# Antibody Fv design against the transcriptional regulator WhiB

Target sequence: MDWRSKAACLSVDPELFFPIGNTGPAIAQAAEAKAVCRECAVQAICLQWALDNNQDSGVWGGMSEEERRSLKRRAARARRMS

Starting Fv, with heavy (HC) and light (LC) chains each numbered sequentially: VH: QVQLVQSGAEVKKPGSSVKVSCKASGGNLSRLKISWVRQAPGQGLEWMGWIVLIYRAENYAQKFQGRVIITADESSNTAYMELNSLKSEDTAVYYCAKLTRLYVGGNSKNSTLALKIWGQGTMVTVSS VL: DIVLTQTPLSLPVSLGDQASISCRSSQSLVDSNGNNLLHWYLQKPGQSPKLLIYKASNRLSGVPDRFSGSGSGTDFTLKISRVEAEDLGVYFCSQLDNLPRATFGAGTKLELK

Modelled complex:
């Protein structure tokens, strides 16, 4: 049984983690999803899996798609500068 | 709004298998929790299991463990329930239903989960 | 496993009557936030179940105000203040556990005398 079996998101509606758009209701939905992830025993593993597997949409491991994209760009820049 | 449309009625012999489809529209099925519930004629509702495709996760009622296989196909936006080794007591209407989060006043602490959106049902008759 | 027991199983009425349906749970349905996680459905003949009331007392949008739900913990009631023909059918109570898995009461058939 992999790390997904311990994920807090299995106990809720999965659509919560896939807000549509970037406006007020979608931002509020993303905040609720992040709150669930903050209580998740496997938050860090989930985030790393999403990064490694290029999950382009949704909240994974407490981060939005935009936040994960930004994180990848910063990591890529740091590697080139080191 | 998500809608669920199921495959047509089936007549089966004992010992055979049935595979009922549940096609979603108005949403991405891979991101939905789809439950299967059956209802024998004149009887109540009996939960069989659920799937969430994007998480590669499923759960089955103990009664059906080993006989039921719930799958989903992202490309066709369709969930499936396959029931094997059919017996006459498996004669029922089979429903797919979507788990939905319901709010009171937008407060997440007051939210709950319910099976709100249901397919139209698929009658499966098992007779010799 | 949580067991939901409905009474009565059959409820003959005349139109305009008040109807009262009971659901008892083998375990408390109160969550950590104090919510009573009991739902009510109506299934009309030949149709799929339709959600009426969630969290014991909250009517879904479009459900008439003659329907009211009450109760807490293990004992819950659905009332219809004045039964109309469109209200006939089978009423189910339901709960979801933490996985979530659904459990349903056996149903109460609301029918004309």
């Amino acid at each position: 049984m992999d790390w997904r079996s311990k994920a807090a998101c299995l106990s809720v509606d999965p659509e919560l983690f896939f807000p549509i758009g970037n406006t007020g209701p979608a931002i509020a939905q993303a905040a609720e999803a992040k709150a669930v992830c903050r209580e998740c025993a496997v938050q860090a593993i989930c985030l790393q899996w999403a990064l490694d597997n290029n999950q382009d949409s949704g909240v994974w491991g407490g981060m939005s798609e935009e936040e994960r994209r930004s994180l990848k760009r910063r990591a890529a820049r740091a590697r080139r500068m080191s | 709004q998500v809608q669920l449309v199921q495959s047509g009625a089936e007549v089966k012999k004992p010992g055979s298998s049935v595979k009922v489809s549940c096609k979603a529209s108005g949403g991405n099925l891979s991101r939905l929790k789809i439950s299967w519930v059956r209802q024998a004629p004149g009887q109540g509702l009996e939960w069989m299991g659920w799937i969430v495709l994007i998480y590669r996760a499923e759960n089955y009622a103990q009664k059906f463990q080993g006989r039921v296989i719930i799958t989903a196909d992202e490309s066709s936006n369709t969930a499936y329930m396959e029931l094997n080794s059919l017996k006459s007591e498996d004669t029922a209407v089979y429903y797919c239903a979507k788990l939905t989060r319901l709010y009171v006043g937008g407060n997440s602490k007051n939210s709950t989960l319910a099976l709100k959106i249901w397919g139209q049902g698929t009658m499966v008759t098992v007779s010799s | 496993d949580i067991v939901l027991t409905q009474t009565p199983l059959s409820l003959p009425v005349s139109l305009g009557d008040q109807a009262s349906i009971s659901c008892r749970s083998s375990q408390s349905l109160v969550d950590s936030n104090g919510n009573n996680l009991l739902h009510w459905y109506l299934q009309k003949p030949g149709q799929s179940p339709k959600l009426l009331i969630y969290k014991a007392s909250n009517r879904l949008s479009g459900v008439p105000d003659r329907f009211s739900g009450s109760g807490s913990g293990t004992d819950f009631t659905l009332k219809i203040s004045r039964v109309e023909a469109e209200d006939l059918g089978v009423y189910f109570c339901s709960q979801l556990d933490n996985l979530p898995r659904a459990t349903f009461g056996a149903g109460t058939k609301l029918e004309l005398k």

All structures and effects on binding described here come from computation, not experiment.

## HC L32N + HC Y55H + HC R56K

This candidate is a far poorer predicted binder than the starting design, which serves as the reference. In the reference, HC L32 rests against target E15, HC Y55 packs against target C9, L10 and W60, and HC R56 lies near the like-charged target R4. The candidate cannot be placed reliably, so its contacts are unknown. Smaller, more polar residues at HC 32 and 55 may weaken the packing.

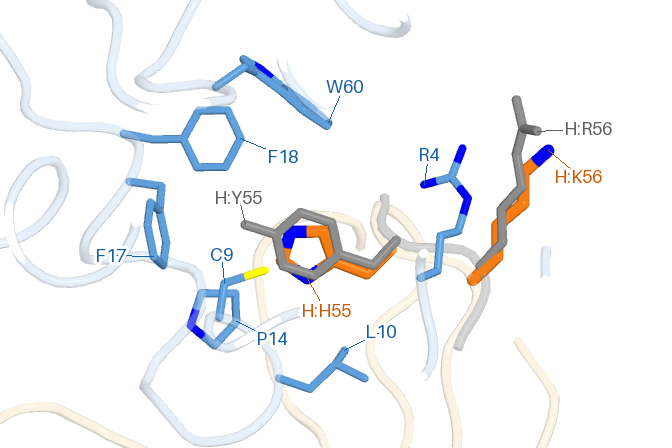
HC Y55H and HC R56K near target R4, C9, L10 and W60, with old side chains gray, new ones orange and target residues blue. The close-ups each come from a single predicted structure, whose polar contacts are dashed; the text goes by what most predictions agree on, which may be fewer bonds.

## HC L99F + HC G106A

The pair makes neither a better nor a poorer predicted binder and is not kept. In CDR-H3, HC L99 only grazes target V12 and D13, and phenylalanine only grazes D13. Neither residue at HC 106 holds a contact. LC N98 loses its backbone hydrogen bond to target S11 at no evident cost.

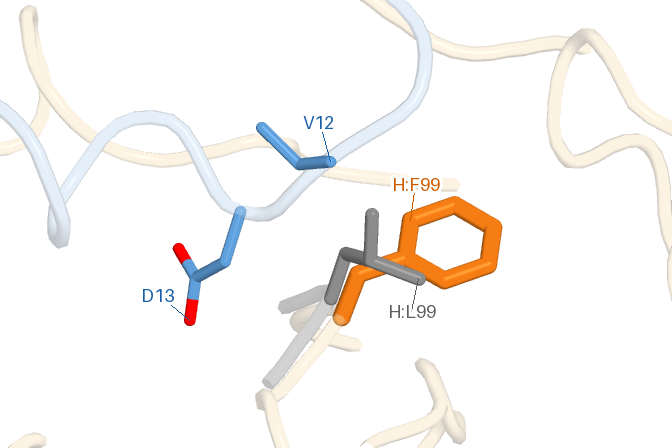
HC L99F beside target V12 and D13.

## HC Y55E + HC R101Q + HC S108N

The result is a far poorer predicted binder, with no dependable pose. In the reference, HC R101 packs against target D13 and bonds to it through the backbone, while HC S108 touches target E32. Glutamate at HC 55 would bring charge to a hydrophobic patch, a plausible but unisolated cause.

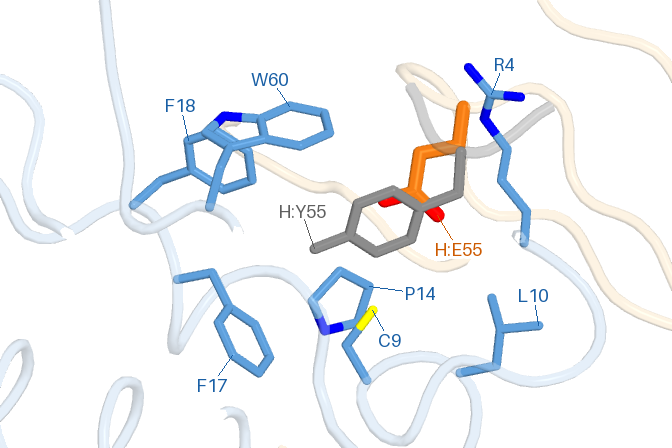
HC Y55E laid onto the reference pose, near target C9, L10 and W60.

## HC R31K + HC I54Y + HC R56V

These substitutions give a far poorer predicted binder whose placement is uncertain. In the reference, HC R31 lies against target F18 and hydrogen-bonds to target S57, and HC I54 packs against target F18 and W60. Lysine may not reproduce arginine's contacts, and tyrosine may crowd the aromatic rings. Removing the HC R56 charge near target R4 does not rescue the combination.

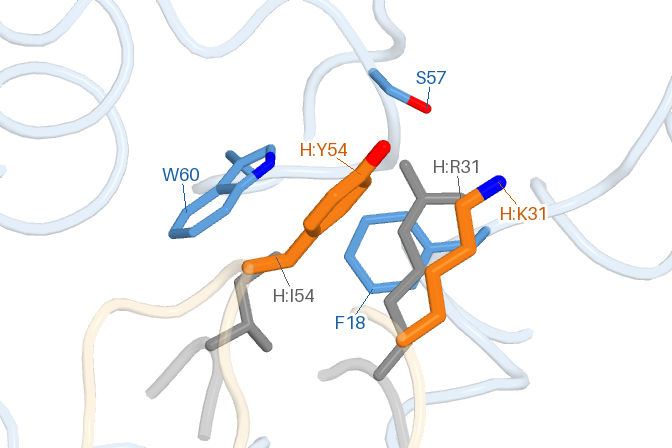
HC R31K and HC I54Y with target F18, S57 and W60.

## HC L99E + HC L113P

This is a poorer predicted binder. HC L113 packs against target V12 and D13, whereas proline merely brushes target S11. Glutamate at HC 99 gains no firm contact and brings negative charge near target D13. The hydrogen bonds from HC Y103 to target E32 and from LC N98 to target S11 also disappear, suggesting a wider disturbance of the loops.

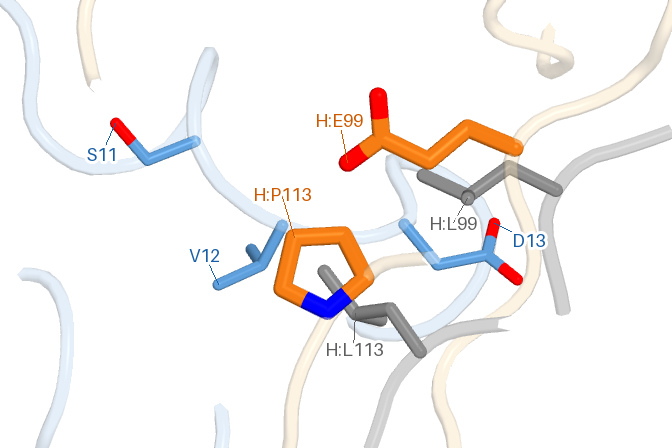
HC L113P and HC L99E beside target S11, V12 and D13.

## HC L32I + HC Y55S + HC Y103R

A far poorer predicted binder results, and no pose is trustworthy. Serine is too small to replace the HC Y55 ring against target C9, L10 and W60, which may explain the drop. The residues touching target E15 (HC L32) and E32 (HC Y103) change too, so the cause is unresolved.

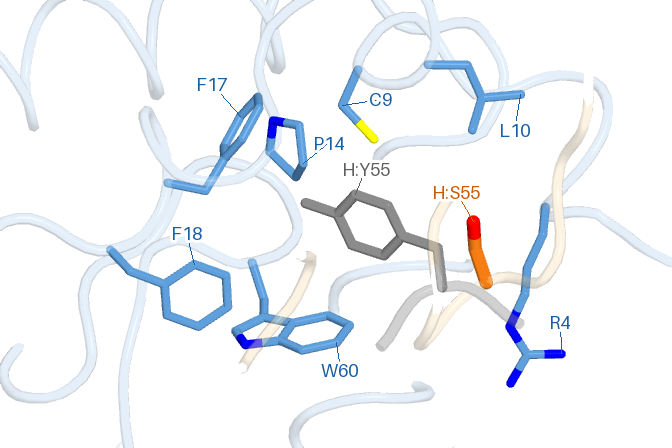
HC Y55S near target C9, L10 and W60.

## HC Y55S + HC L99I + HC T100I

This candidate is also a far poorer predicted binder without a reliable pose. HC L99 and HC T100 make only marginal contacts around target D13 in the reference, so losing the HC Y55 ring is the likelier cause.

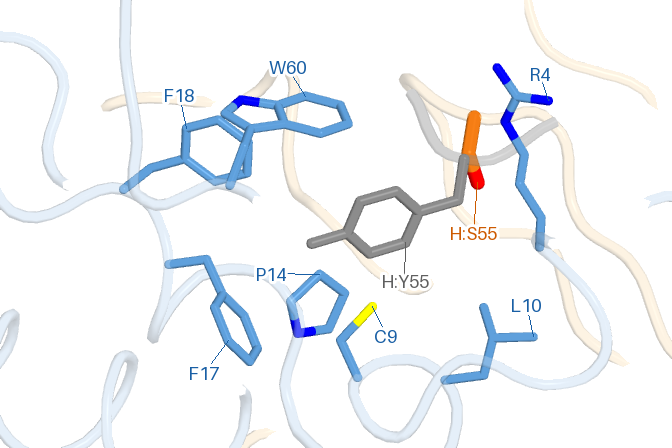
HC Y55S laid onto the reference pose, near target C9, L10 and W60.

## HC A57L + HC K98A + LC L99S

Together these make a far poorer predicted binder, with an unresolved pose. In the reference, HC A57 packs against target L10, LC L99 grazes the same residue, and HC K98 forms a salt bridge with target E15. Alanine cannot supply that bridge, and leucine at HC 57 may fit badly.

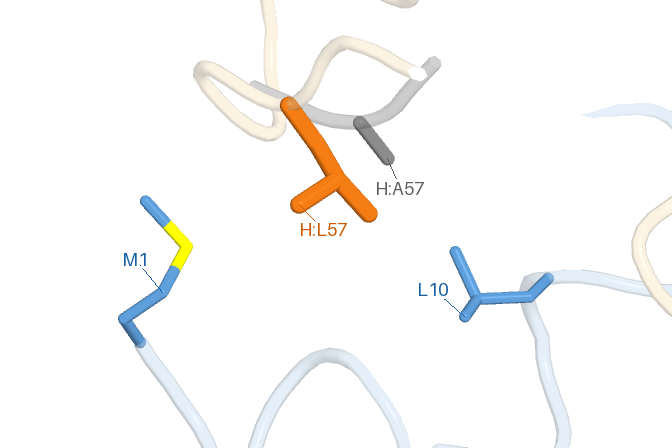
HC A57L with target M1 and L10.

## HC Y55Q + HC S108R

The candidate is a far poorer predicted binder and cannot be positioned confidently. Arginine at HC 108 could in principle pair with target E32, but glutamine at HC 55 probably offers too little hydrophobic surface to target C9, L10 and W60.

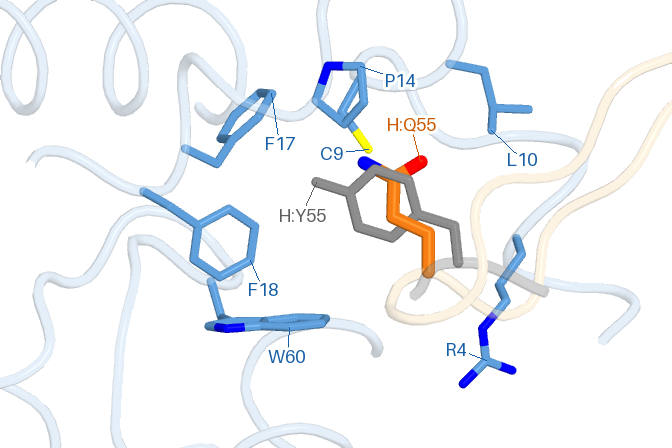
HC Y55Q near target C9, L10 and W60.

## HC L113D + LC P100S

This pair yields a far better predicted binder and becomes the reference. HC D113 retains leucine's packing against target V12 and adds a hydrogen bond to the target D13 backbone. LC S100 bonds to the backbone of target L10, which proline only grazed. Small polar side chains seem to suit this exposed main chain, though neither substitution is tested alone.

Elsewhere, HC K98 gains a salt bridge with target D13, HC R56 a hydrogen bond to target N53, and HC L99 packing against target V12. HC R101 stops packing against target D13, and LC N98 loses its bond to target S11.

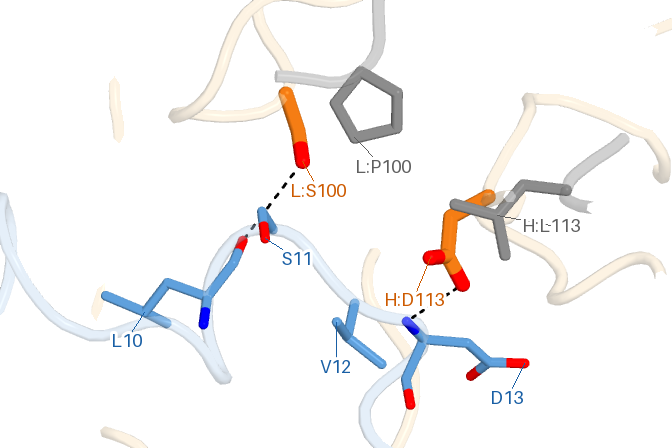
HC L113D and LC P100S along target L10, S11, V12 and D13.

## HC Y55F + HC L99I + LC L99Q

Against the new reference, this is a poorer predicted binder. Phenylalanine preserves HC Y55's packing against target C9, L10, P14 and W60, and its backbone hydrogen bond to target R4. HC I99 packs against target D13 instead of V12, and LC Q99 gives up leucine's contact with target S5. HC R56 loses its bond to target N53. These losses may outweigh new packing elsewhere on target L10 and D13.

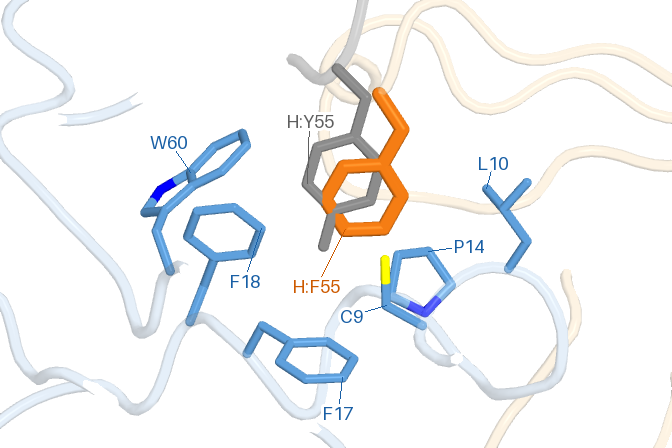
HC Y55F with target C9, L10, P14 and W60.

## HC K33L + HC Y103D + HC D113A

The candidate is a comparable predicted binder, and the reference stays. HC L33 still packs against target P14 but loses lysine's bond to the target L10 backbone. HC D103 lets go of target E32, and HC A113 only brushes target D13. New packing of HC W50 and LC L99 against target L10 may compensate. None of the lost hydrogen bonds appears indispensable.

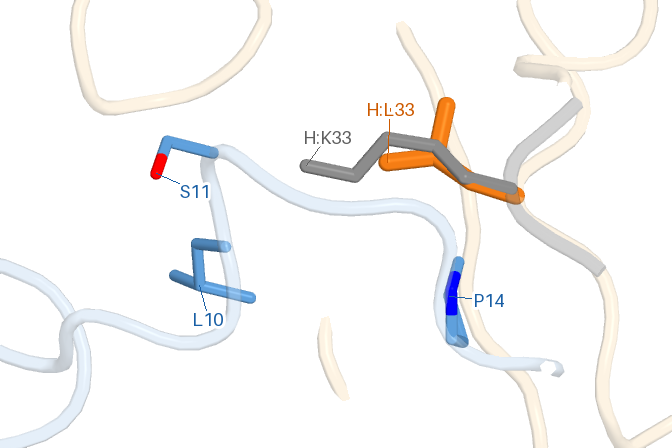
HC K33L beside target L10, S11 and P14.

## HC K33Q + LC L96K + LC N98K

These three produce a better predicted binder and are carried forward as the reference. HC Q33 keeps lysine's bond to the target L10 backbone and its packing against target P14, without the charge. LC K96 reaches the target S11 backbone with a hydrogen bond, where leucine had no steady contact. LC K98, like the asparagine before it, stays peripheral. HC W50 gains packing against target L10. The added contacts plausibly explain the gain, but credit cannot be divided.

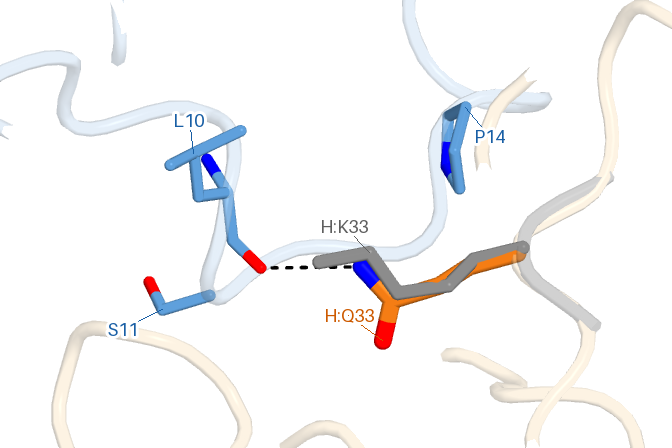
HC K33Q beside target L10, S11 and P14.

## HC R56Y + HC Y103R

This is an essentially equivalent predicted binder and is not adopted. HC Y56 keeps arginine's packing against target W49 but loses the bond to target N53. HC R103 replaces tyrosine's hydrogen bond and packing at target E32 with a salt bridge, while HC R101 slips off target V12. Gains and losses may cancel.

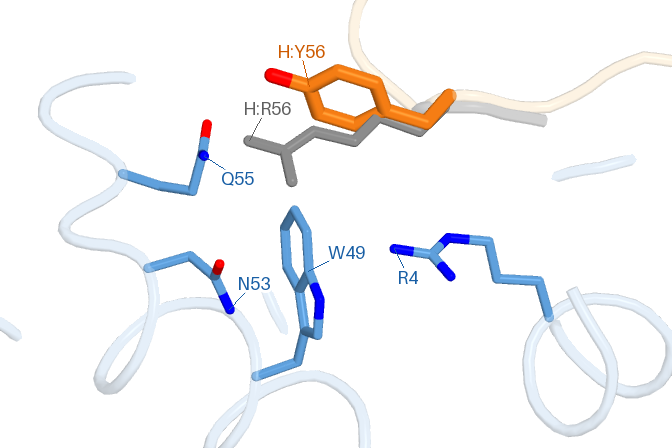
HC R56Y among target R4, W49, N53 and Q55.

## HC Y55H + HC K98S + HC S108L

The combination is a far poorer predicted binder, with no credible pose. Histidine makes the HC 55 ring smaller and more polar, and serine cannot replace HC K98's salt bridges to target D13 and E15. Either could be responsible, as could added bulk at HC 108 beside target E32.

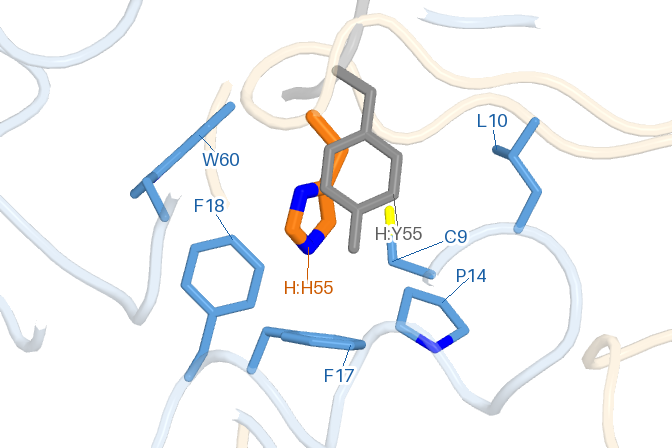
HC Y55H near target C9, L10, P14 and W60.

## HC A57Q + HC L99R + HC Y103K

A poorer predicted binder emerges. HC Q57 gains packing against target L10, and HC R99 keeps leucine's packing while bonding to the backbone of target S11 and V12. However, HC K103 does not hold target E32. HC Q33 and HC W50 lose contacts with target L10, and HC R31 loses a backbone bond to target E15, suggesting that the new contacts displace established ones.

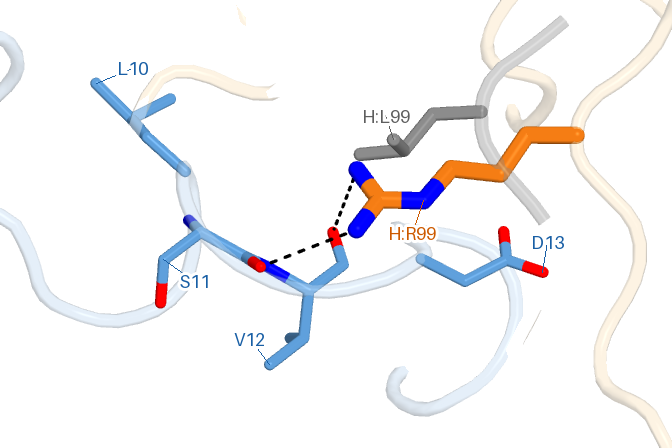
HC L99R along target L10, S11, V12 and D13.

## HC Y103E + HC D113E + LC S100N

This candidate is a poorer predicted binder. HC E113 and LC N100 retain the bonds to the target D13 and L10 backbones and add packing, but HC E103 loses contact with target E32. HC Q33's bond to target L10 and HC L99's packing against target V12 and D13 also vanish. Since an acid at HC 103 was tolerated earlier, crowding by the longer side chains at HC 113 and LC 100 may contribute.

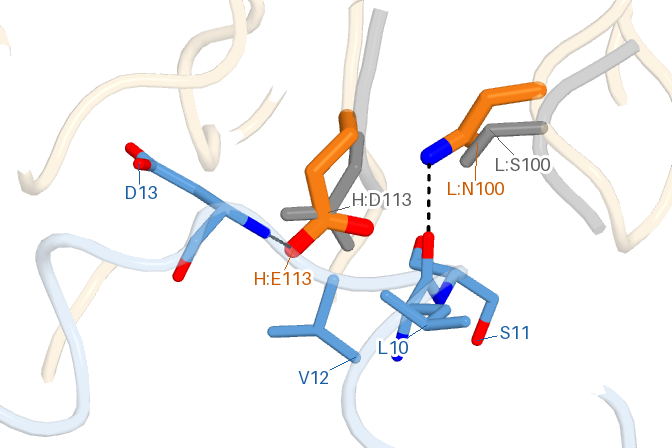
HC D113E and LC S100N along target L10, S11, V12 and D13.

## The final design

The best design carries HC K33Q + HC L113D + LC L96K + LC N98K + LC P100S. It is a far better predicted binder than the start, with a confidently modelled interface.

Final sequence: VH: QVQLVQSGAEVKKPGSSVKVSCKASGGNLSRLQISWVRQAPGQGLEWMGWIVLIYRAENYAQKFQGRVIITADESSNTAYMELNSLKSEDTAVYYCAKLTRLYVGGNSKNSTDALKIWGQGTMVTVSS VL: DIVLTQTPLSLPVSLGDQASISCRSSQSLVDSNGNNLLHWYLQKPGQSPKLLIYKASNRLSGVPDRFSGSGSGTDFTLKISRVEAEDLGVYFCSQKDKLSRATFGAGTKLELK

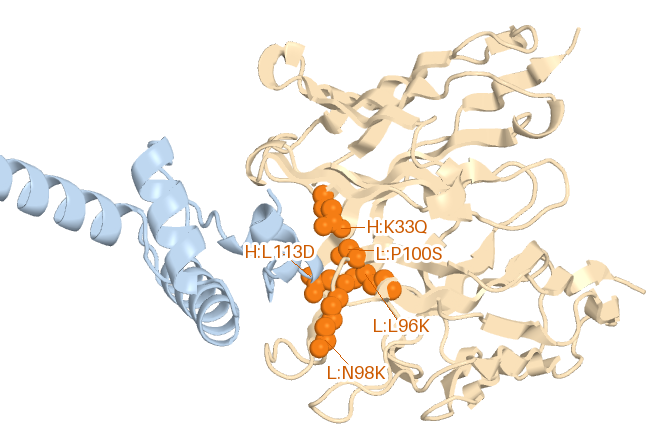
The final complex, with the target pale blue, the binder pale orange and side chains that differ from the start as orange spheres.

## What the predictions favor

The predictions favor a large, hydrophobic aromatic ring at HC 55, preferably tyrosine, against target C9, L10, P14 and W60. Beside it, HC I54 covers target F18 and W60, and HC R31 reaches target F18 and S57. A positive charge at HC 98 suits target D13 and E15.

Along the backbone of target L10 to D13, the favored design places hydrogen-bonding side chains: HC Q33, HC D113, LC K96 and LC S100. HC L99 supplies packing against target V12 and D13. HC 56 and HC 103 appear more flexible.

The models argue against small or polar replacements for HC Y55, removing HC K98's charge, proline at HC 113, and bulkier side chains at HC 99, HC 113 and LC 100 that disturb neighboring contacts. Every candidate combines substitutions, so each single-position preference remains an inference.